# Editing a minibinder against a head completion/stabilization protein

The target is a head completion/stabilization protein from an uncultured Desulfobacter species, possibly a single domain of it.

Target sequence: MSFTGFSDQIDSQTVVGNTSFYPEINLSAFQASYRLPGEYREDMLIDRLKLAITWANGELADWQAEKAAEGIMNIGDILPDDLPAWGNPLVLLYLRAVSCKAKAFLLADYATMLRKSDAQSDAMEADETAGRWHRMASDAINQIQGKTNIHAEAL

Starting design: MDFEEKLQFVLFSAFKAKNEEERKNALKFAAEVIKELVEEYKNASEEEKEELKEDLEFARYVIEVLKELYEDPEYQKKIKKIEEILNEVN

The two are predicted to dock like this:
């Protein structure tokens, strides 16, 4: 081993809590998985993840109630017949929905900061990108519920 | 799914993994995604290659994260093999 040191792992264990039905969000996994345009304070990242969780759980409230009526109390217990080697698809879709939504919120925050520094062109790009991330979050929610994204493919 | 989405799933799977089986599965998925990306790049038009350059950069970043996350020599060997696939195009 060429190092005796290791990266400071205190932050790697930070999680954003959730209900018993849905997974916690590992802050470091979110940061590593989703490229953010700048440095954000940890409390801001946590706050936007909480907003995203609130949104996602609200969108899934009827679906969750349906699963609870079937006796299911954790999204991770919903197993497909052909479980992929990499894990539970519903858990990953939930993490994607929350992460995409949080990133959309953070991009909107960044756009506001850019306007204060007179970077209008970059601010417009950040707002447009945020819109795409909102849609990706909604698409993940629809996939969890078994809804089909409507496309022109049938035309 | 586009390559960015698949690479994001690789990272969440790797951070979430609790045991040896799950860690090996995360690395297997990483290899599959990166192999597919390299094949797509090799067969792409010059315009398509420009679009894939960001995905290649993200894939390289993912490899570096995996090296830091999975320090055990067994996993390091697997990660290096995945990196060799990516190095076929740069």
């Amino acid at each position: 081993m060429s190092f005796t040191g290791f990266s400071d792992q205190i932050d790697s264990q930070t999680v954003v809590g959730n209900t018993s039905f849905y997974p916690e969000i590992n802050l470091s996994a979110f940061q590593a998985s989703y490229r953010l345009p700048g440095e954000y304070r940890e409390d801001m990242l946590i706050d936007r993840l909480k907003l995203a969780i609130t949104w996602a759980n609200g969108e899934l409230a009827d679906w969750q109630a349906e699963k609870a009526a079937e006796g299911i109390m954790n999204i991770g217990d919903i197993l497909p017949d052909d479980l992929p080697a990499w894990g539970n698809p519903l858990v990953l879709l939930y993490l994607r929905a929350v992460s995409c939504k949080a990133k959309a919120f953070l991009l909107a925050d960044y756009a506001t900061m850019l306007r204060k520094s007179d970077a209008q062109s970059d601010a417009m790009e950040a707002d447009e990108t945020a819109g795409r991330w909102h849609r990706m979050a909604s698409d993940a929610i629809n996939q969890i519920q078994g809804k089909t994204n409507i496309h022109a493919e049938a035309l | 799914m586009d390559f960015e989405e698949k690479l994001q799933f690789v990272l969440f799977s790797a951070f979430k993994a609790k045991n040896e089986e799950e860690r090996k599965n995360a690395l297997k998925f990483a290899a599959e995604v990166i192999k597919e990306l390299v094949e797509e790049y090799k067969n792409a038009s010059e315009e398509e290659k420009e679009e894939l350059k960001e995905d290649l950069e993200f894939a390289r970043y993912v490899i570096e994260v995996l090296k830091e996350l999975y320090e055990d020599p067994e996993y390091q060997k697997k990660i290096k093999k995945i990196e060799e696939i990516l190095n076929e195009v740069n």

The 90-residue binder rests mainly on its first helix. There, Gln8, Leu11, Phe12 and Phe15 cover the target's helical stretch around Ala29, Ala32 and Ser33, while Phe9 meets the target's Leu92 and Glu5 forms a salt bridge with its Arg96. From the binder's second helix, Asn25 and Phe29 reach a target loop at Ala85 and Trp86. From the third, Phe58 touches the target's Arg35 and Tyr61 hydrogen-bonds to the backbone of its Ala32.

All structures and effects described here come from computation, with no experimental measurement. Every edit is to the binder, and each variant is built from and compared with the working design, the best one up to that point.

## Phe9→Ile

True or false: Phe9→Ile is expected to cost the binder some of its binding.

Prediction: True, binding is lost. Phe9, in the first helix, lies against the target's Leu92, but with isoleucine no reliable binding pose emerges. Isoleucine is also hydrophobic, so its shorter, branched shape may be the problem. The starting design stays.

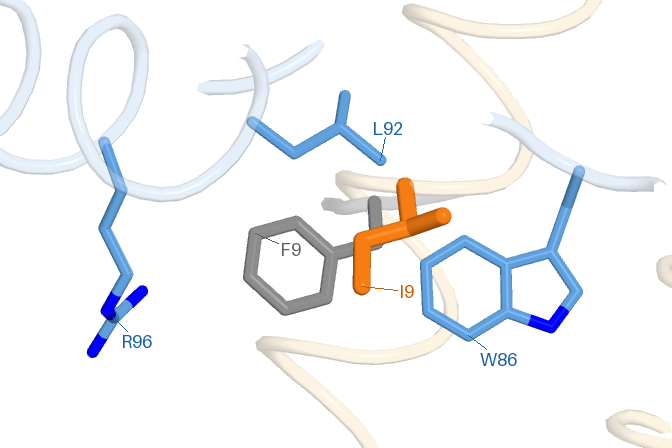
Phe9→Ile near the target's Trp86, Leu92 and Arg96, with the old side chain gray, the new one orange and target residues blue. Only one of the repeated predictions is pictured each time, with dashes for its possible hydrogen bonds; the description keeps to bonds found in a majority of the models.

## Glu5→Met

Relative to the working design, would Glu5→Met be expected to raise or lower binding?

Prediction: Raise it, most likely. This first-helix position gives up its salt bridge to the target's Arg96 but stays in contact with that residue, and the binder's Gln8 adds a backbone hydrogen bond with the target's Ser33. Methionine may suit the nonpolar stem of arginine, whereas an exposed salt bridge often contributes little. Met5 is carried forward, and in the new working design Phe9 touches the target's Trp86, Gly87, Leu92 and Leu95.

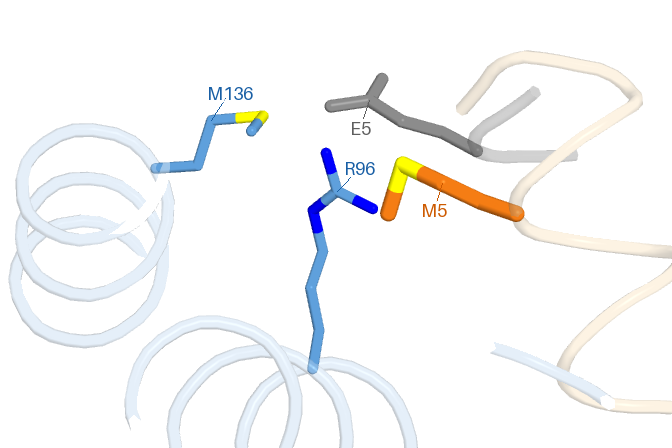
Glu5→Met with the target's Arg96 and Met136.

## Phe9→Met/Phe15→Val/Val65→Ile/Glu68→Phe

Would Phe9→Met/Phe15→Val/Val65→Ile/Glu68→Phe be a predicted gain or loss for binding?

Prediction: A large loss. The variant has no dependable pose. It removes first-helix rings from the target's Leu92 patch and from its Ser28, Ala29 and Ala32. In the third helix, it alters Val65, which touches the target's Thr4, and Glu68, which hydrogen-bonds to the backbone of its Phe3. No single edit can be blamed, and none is kept.

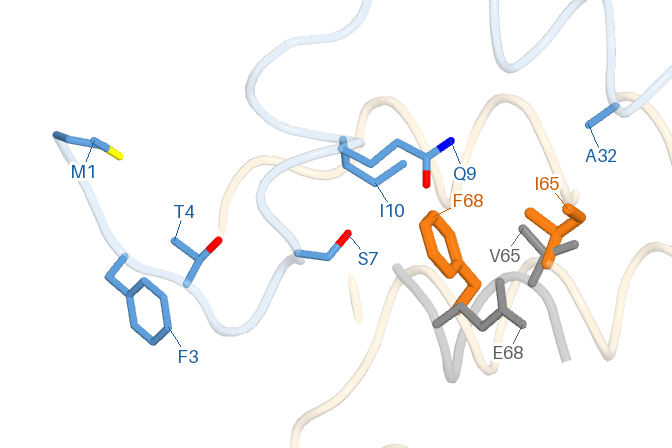
Glu68→Phe and Val65→Ile near the target's Phe3, Thr4, Ile10 and Ala32.

## Phe9→Asn

True or false: Phe9→Asn would weaken predicted binding.

Prediction: True. Asparagine retains only the target's Leu92, letting go of Trp86, Gly87 and Leu95. The binder shifts, and its Met1 loses the target's Trp86 and Leu92. A small polar amide seems a poor filler for this largely nonpolar site, so Phe9 stays.

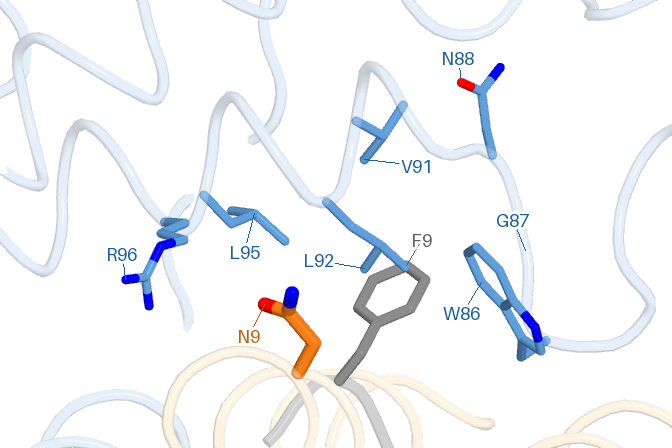
Phe9→Asn among the target's Trp86, Gly87, Leu92 and Leu95.

## Phe9→Leu

Should Phe9→Leu raise or lower predicted binding?

Prediction: Lower it, most likely. Leucine likewise holds only the target's Leu92, and the pose moves, taking the binder's Met1 off that residue. Hydrophobicity alone appears insufficient: spanning the site probably takes the length and flat face of a ring. The edit is dropped.

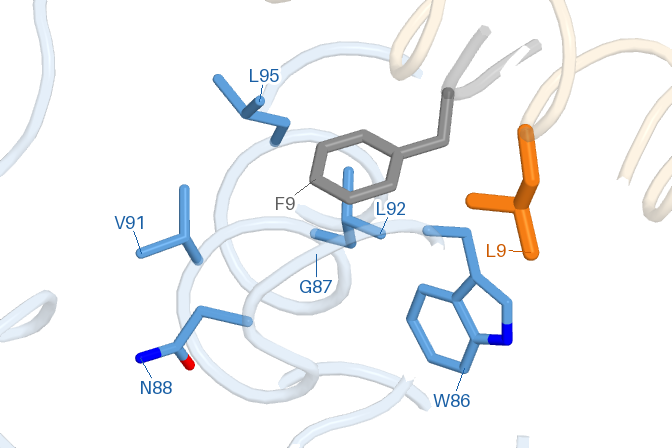
Phe9→Leu beside the target's Trp86, Gly87, Leu92 and Leu95.

## Glu68→Met

Is Glu68→Met expected to be a gain or a loss for binding?

Prediction: A loss. Glu68, in the third helix, hydrogen-bonds to the backbone of the target's Phe3. Methionine cannot replace that bond and only grazes the target's Ile10, while the binder's Tyr61 trades the target's Thr4 for Phe3. The forfeited bond plausibly explains the decline, and Glu68 is retained.

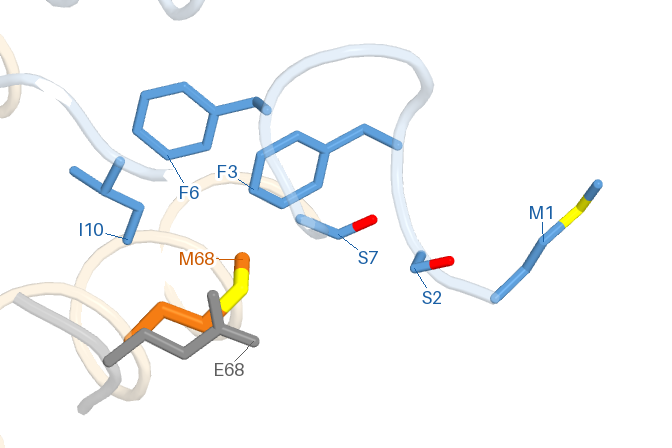
Glu68→Met near the target's Ser2, Phe3, Phe6 and Ile10.

## Phe9→Gln

True or false: Phe9→Gln is predicted to give up some binding.

Prediction: True. Phenylalanine spans the target's Trp86, Gly87, Leu92 and Leu95, whereas the glutamine variant cannot be placed with confidence. Glutamine is longer than asparagine, but it is still polar and presumably offers too little nonpolar surface. The working design is unchanged.

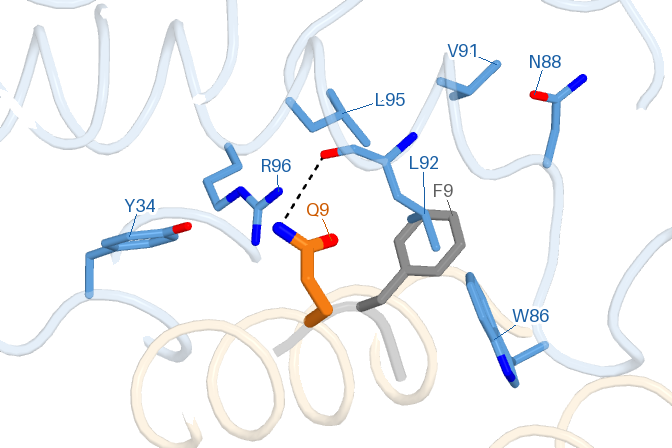
Phe9→Gln with the target's Trp86, Asn88, Leu92 and Leu95.

## Gln8→Met

Compared with the working design, would Gln8→Met be expected to raise or lower binding?

Prediction: Lower it, most likely. Gln8, in the first helix, both touches and hydrogen-bonds to the target's Ser33 and Tyr34. Methionine preserves the touch without the bonds. The binder's Met1 also leaves the target's Leu92, and its Tyr61 leaves the target's Thr4. This site appears to need a polar partner, so Gln8 remains.

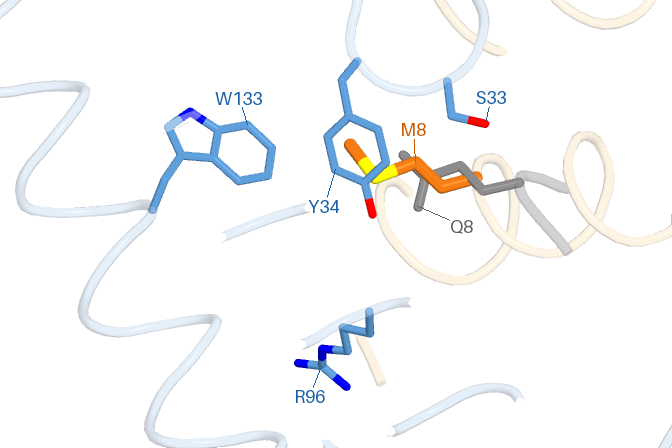
Gln8→Met beside the target's Ser33 and Tyr34.

## Phe9→Tyr

Would Phe9→Tyr be a gain or a loss for modelled binding?

Prediction: A gain. Tyrosine keeps the ring's contacts with the target's Trp86, Gly87, Leu92 and Leu95, extends to Val91 and hydrogen-bonds to the backbone of Asn88. The binder's Met1 also picks up the target's Leu93, and its Glu32 the target's Ala85. The likely advantage is a ring that fills the nonpolar site while holding a hydroxyl toward the loop backbone. Tyr9 joins the working design.

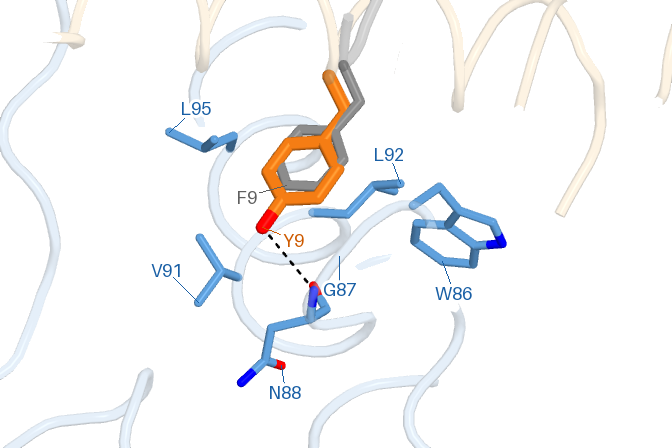
Phe9→Tyr among the target's Trp86, Asn88, Val91, Leu92 and Leu95.

## Phe29→Met

True or false: Phe29→Met would cost the binder some predicted binding.

Prediction: False; it gains a great deal. Both side chains reach from the second helix to the target's Trp86, and the binder's Glu68 even loses a hydrogen bond to the target's Ser2. The contacts therefore do not explain the gain, though flexible methionine may fit the tryptophan more closely than a rigid ring. Met29 is adopted.

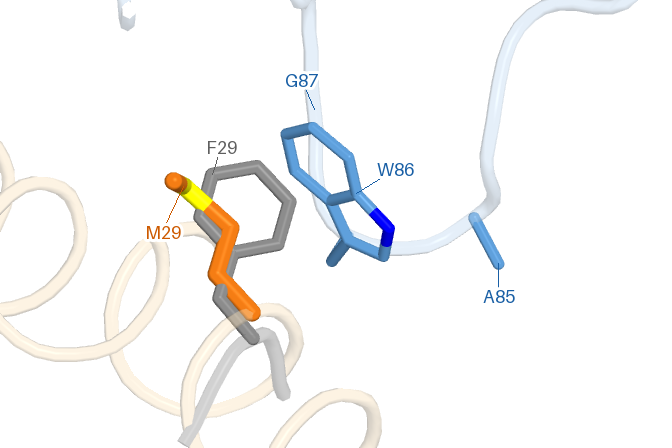
Phe29→Met beside the target's Ala85, Trp86 and Gly87.

## Tyr9→His/Phe12→Tyr/Glu32→Asp/Glu68→His

Would Tyr9→His/Phe12→Tyr/Glu32→Asp/Glu68→His be expected to raise or lower binding?

Prediction: Lower it sharply, most likely. No trustworthy pose results. The edits shrink the ring at position 9, add a hydroxyl where Phe12 meets the target's nonpolar Ala29, Phe30 and Leu95, and shorten Glu32, which lies against its Ala85 and Trp86. Glu68 has only faint contacts by now. The effects cannot be separated, and the whole set is discarded.

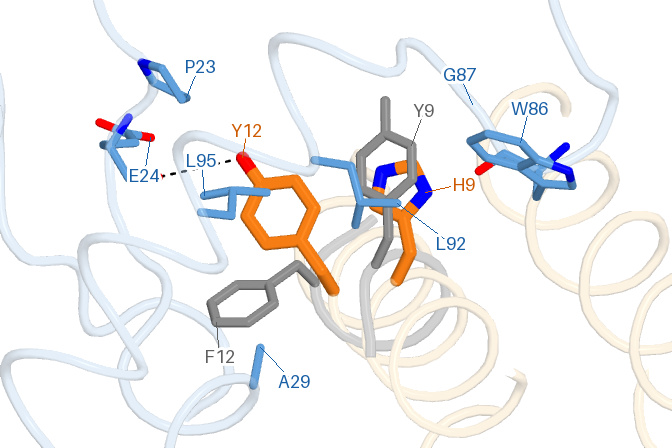
Tyr9→His and Phe12→Tyr near the target's Ala29, Trp86, Leu92 and Leu95.

## Met1→Phe/Lys16→Ser/Glu84→Asp/Asn90→Gln

Is Met1→Phe/Lys16→Ser/Glu84→Asp/Asn90→Gln a predicted gain or loss for binding?

Prediction: A gain. At the binder's N-terminus, phenylalanine covers the same target residues as methionine: Trp86, Pro89, Leu92 and Leu93. Ser16, like the lysine before it, just brushes the target's Asn26, with which the binder's Phe15 gains a backbone hydrogen bond. Binder positions 84 and 90 make no lasting target contact before or after. A ring could suit the nonpolar patch, and a smaller residue 16 could ease the approach to Asn26, but neither is tested alone. All four edits are carried forward.

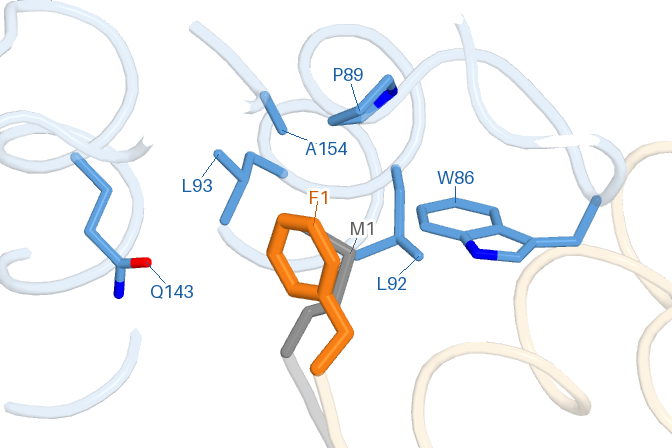
Met1→Phe with the target's Trp86, Pro89, Leu92 and Leu93.

## Phe1→Trp/Gln8→Phe/Tyr9→Thr/Glu68→Tyr

True or false: Phe1→Trp/Gln8→Phe/Tyr9→Thr/Glu68→Tyr is expected to reduce binding.

Prediction: True, and severely. The complex has no credible arrangement. The edits enlarge the ring over the target's Pro89 and Leu93, remove the side chains that hydrogen-bond to its Ser33, Tyr34 and Asn88, and replace Glu68, which only skims its Phe6. This variant cannot show how much each matters, and it is set aside.

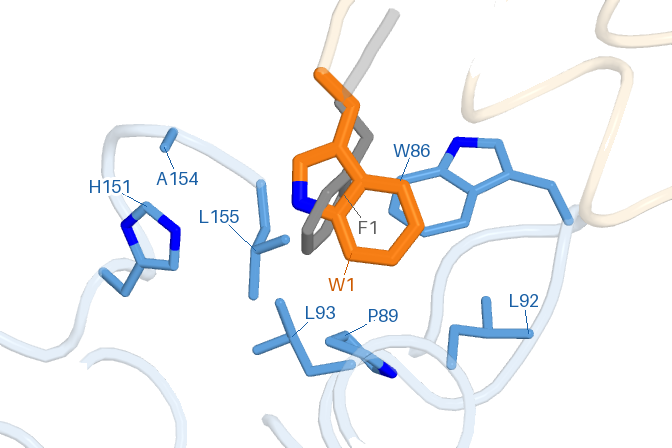
Phe1→Trp near the target's Trp86, Pro89, Leu92 and Leu93.

## Glu36→Gln

Relative to the working design, should Glu36→Gln raise or lower predicted binding?

Prediction: Neither; it would likely leave binding about the same. Both side chains make only glancing contact from the second helix with the target's Trp86, so the charge probably matters little at this fringe. Glu36 stays.

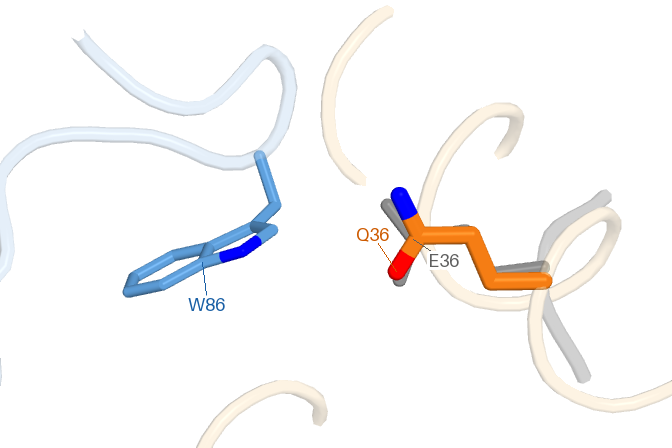
Glu36→Gln beside the target's Trp86.

## Val65→Ile

Would Val65→Ile be a gain or a loss for computed binding?

Prediction: Neither one. In the third helix, valine grazes the target's Phe6, and isoleucine instead grazes its Ala32. The extra carbon apparently finds little to hold. Val65 is kept, and this edit seems an unlikely cause of the large loss in the earlier combination that included it.

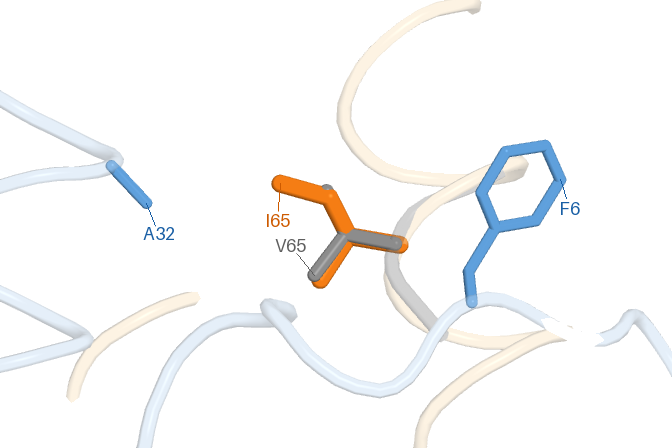
Val65→Ile with the target's Phe6 and Ala32.

## Tyr9→Thr

True or false: Tyr9→Thr would cost the binder some of its predicted binding.

Prediction: True, a great deal of it. Threonine touches only the target's Leu92, giving up Trp86, Gly87, Val91, Leu95 and the hydrogen bond to Asn88. The binder's Phe15 loses contact with the target's Asn26, and its Glu32 and Val33 with the target's Trp86, although its Tyr61 gains the target's Arg35. A hydroxyl seems of little use without the ring that positions it. This edit alone might account for the large loss in the combination containing it. Tyr9 stays.

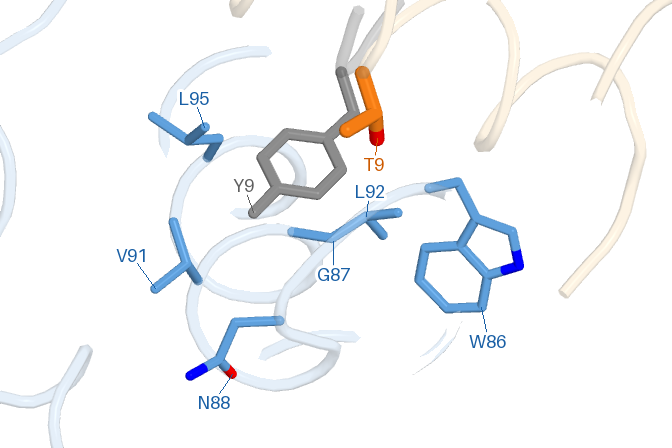
Tyr9→Thr among the target's Trp86, Asn88, Val91, Leu92 and Leu95.

## What this target wants from a binder

The best design carries Met1→Phe/Glu5→Met/Phe9→Tyr/Lys16→Ser/Phe29→Met/Glu84→Asp/Asn90→Gln. It is predicted to bind far better than the starting design, with a confidently modelled interface.

Final design: FDFEMKLQYVLFSAFSAKNEEERKNALKMAAEVIKELVEEYKNASEEEKEELKEDLEFARYVIEVLKELYEDPEYQKKIKKIEDILNEVQ

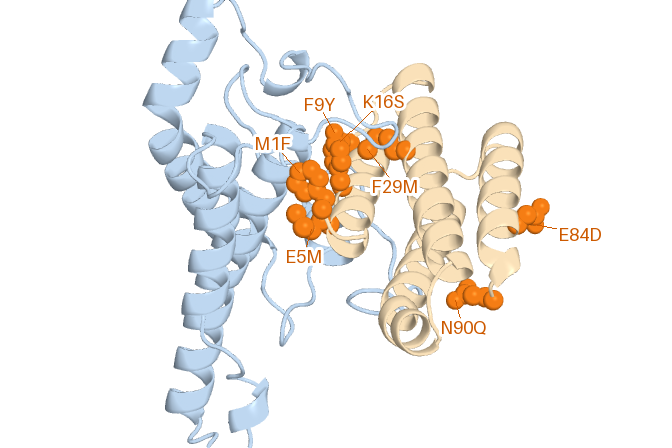
The whole final complex, with the target pale blue, the binder pale orange and side chains that differ from the start as orange spheres.

The predictions favor a binder that covers the nonpolar surface around the target's Trp86, Leu92 and Leu95. Binder position 9 needs a large aromatic ring there, preferably tyrosine, which also bonds to the target's Asn88 backbone. Methionine is favored over glutamate at position 5, against the target's Leu92 and Arg96, and strongly over phenylalanine at position 29, against its Trp86. Phe1 extends the cover to the target's Pro89 and Leu93, though its own contribution is unresolved.

Around the target's Ala29 to Tyr34, the predictions favor keeping the binder's Gln8 for its hydrogen bonds. The binder's Leu11, Phe12, Phe15 and Tyr61 supply nonpolar contact there, and its Lys18 forms a salt bridge with the target's Glu24, but none is tested singly.

The edits to avoid, on these predictions, are small, aliphatic or amide side chains at binder position 9 and methionine in place of a hydrogen-bonding Gln8 or Glu68. Conservative swaps at the peripheral positions 36 and 65 are expected to make little difference.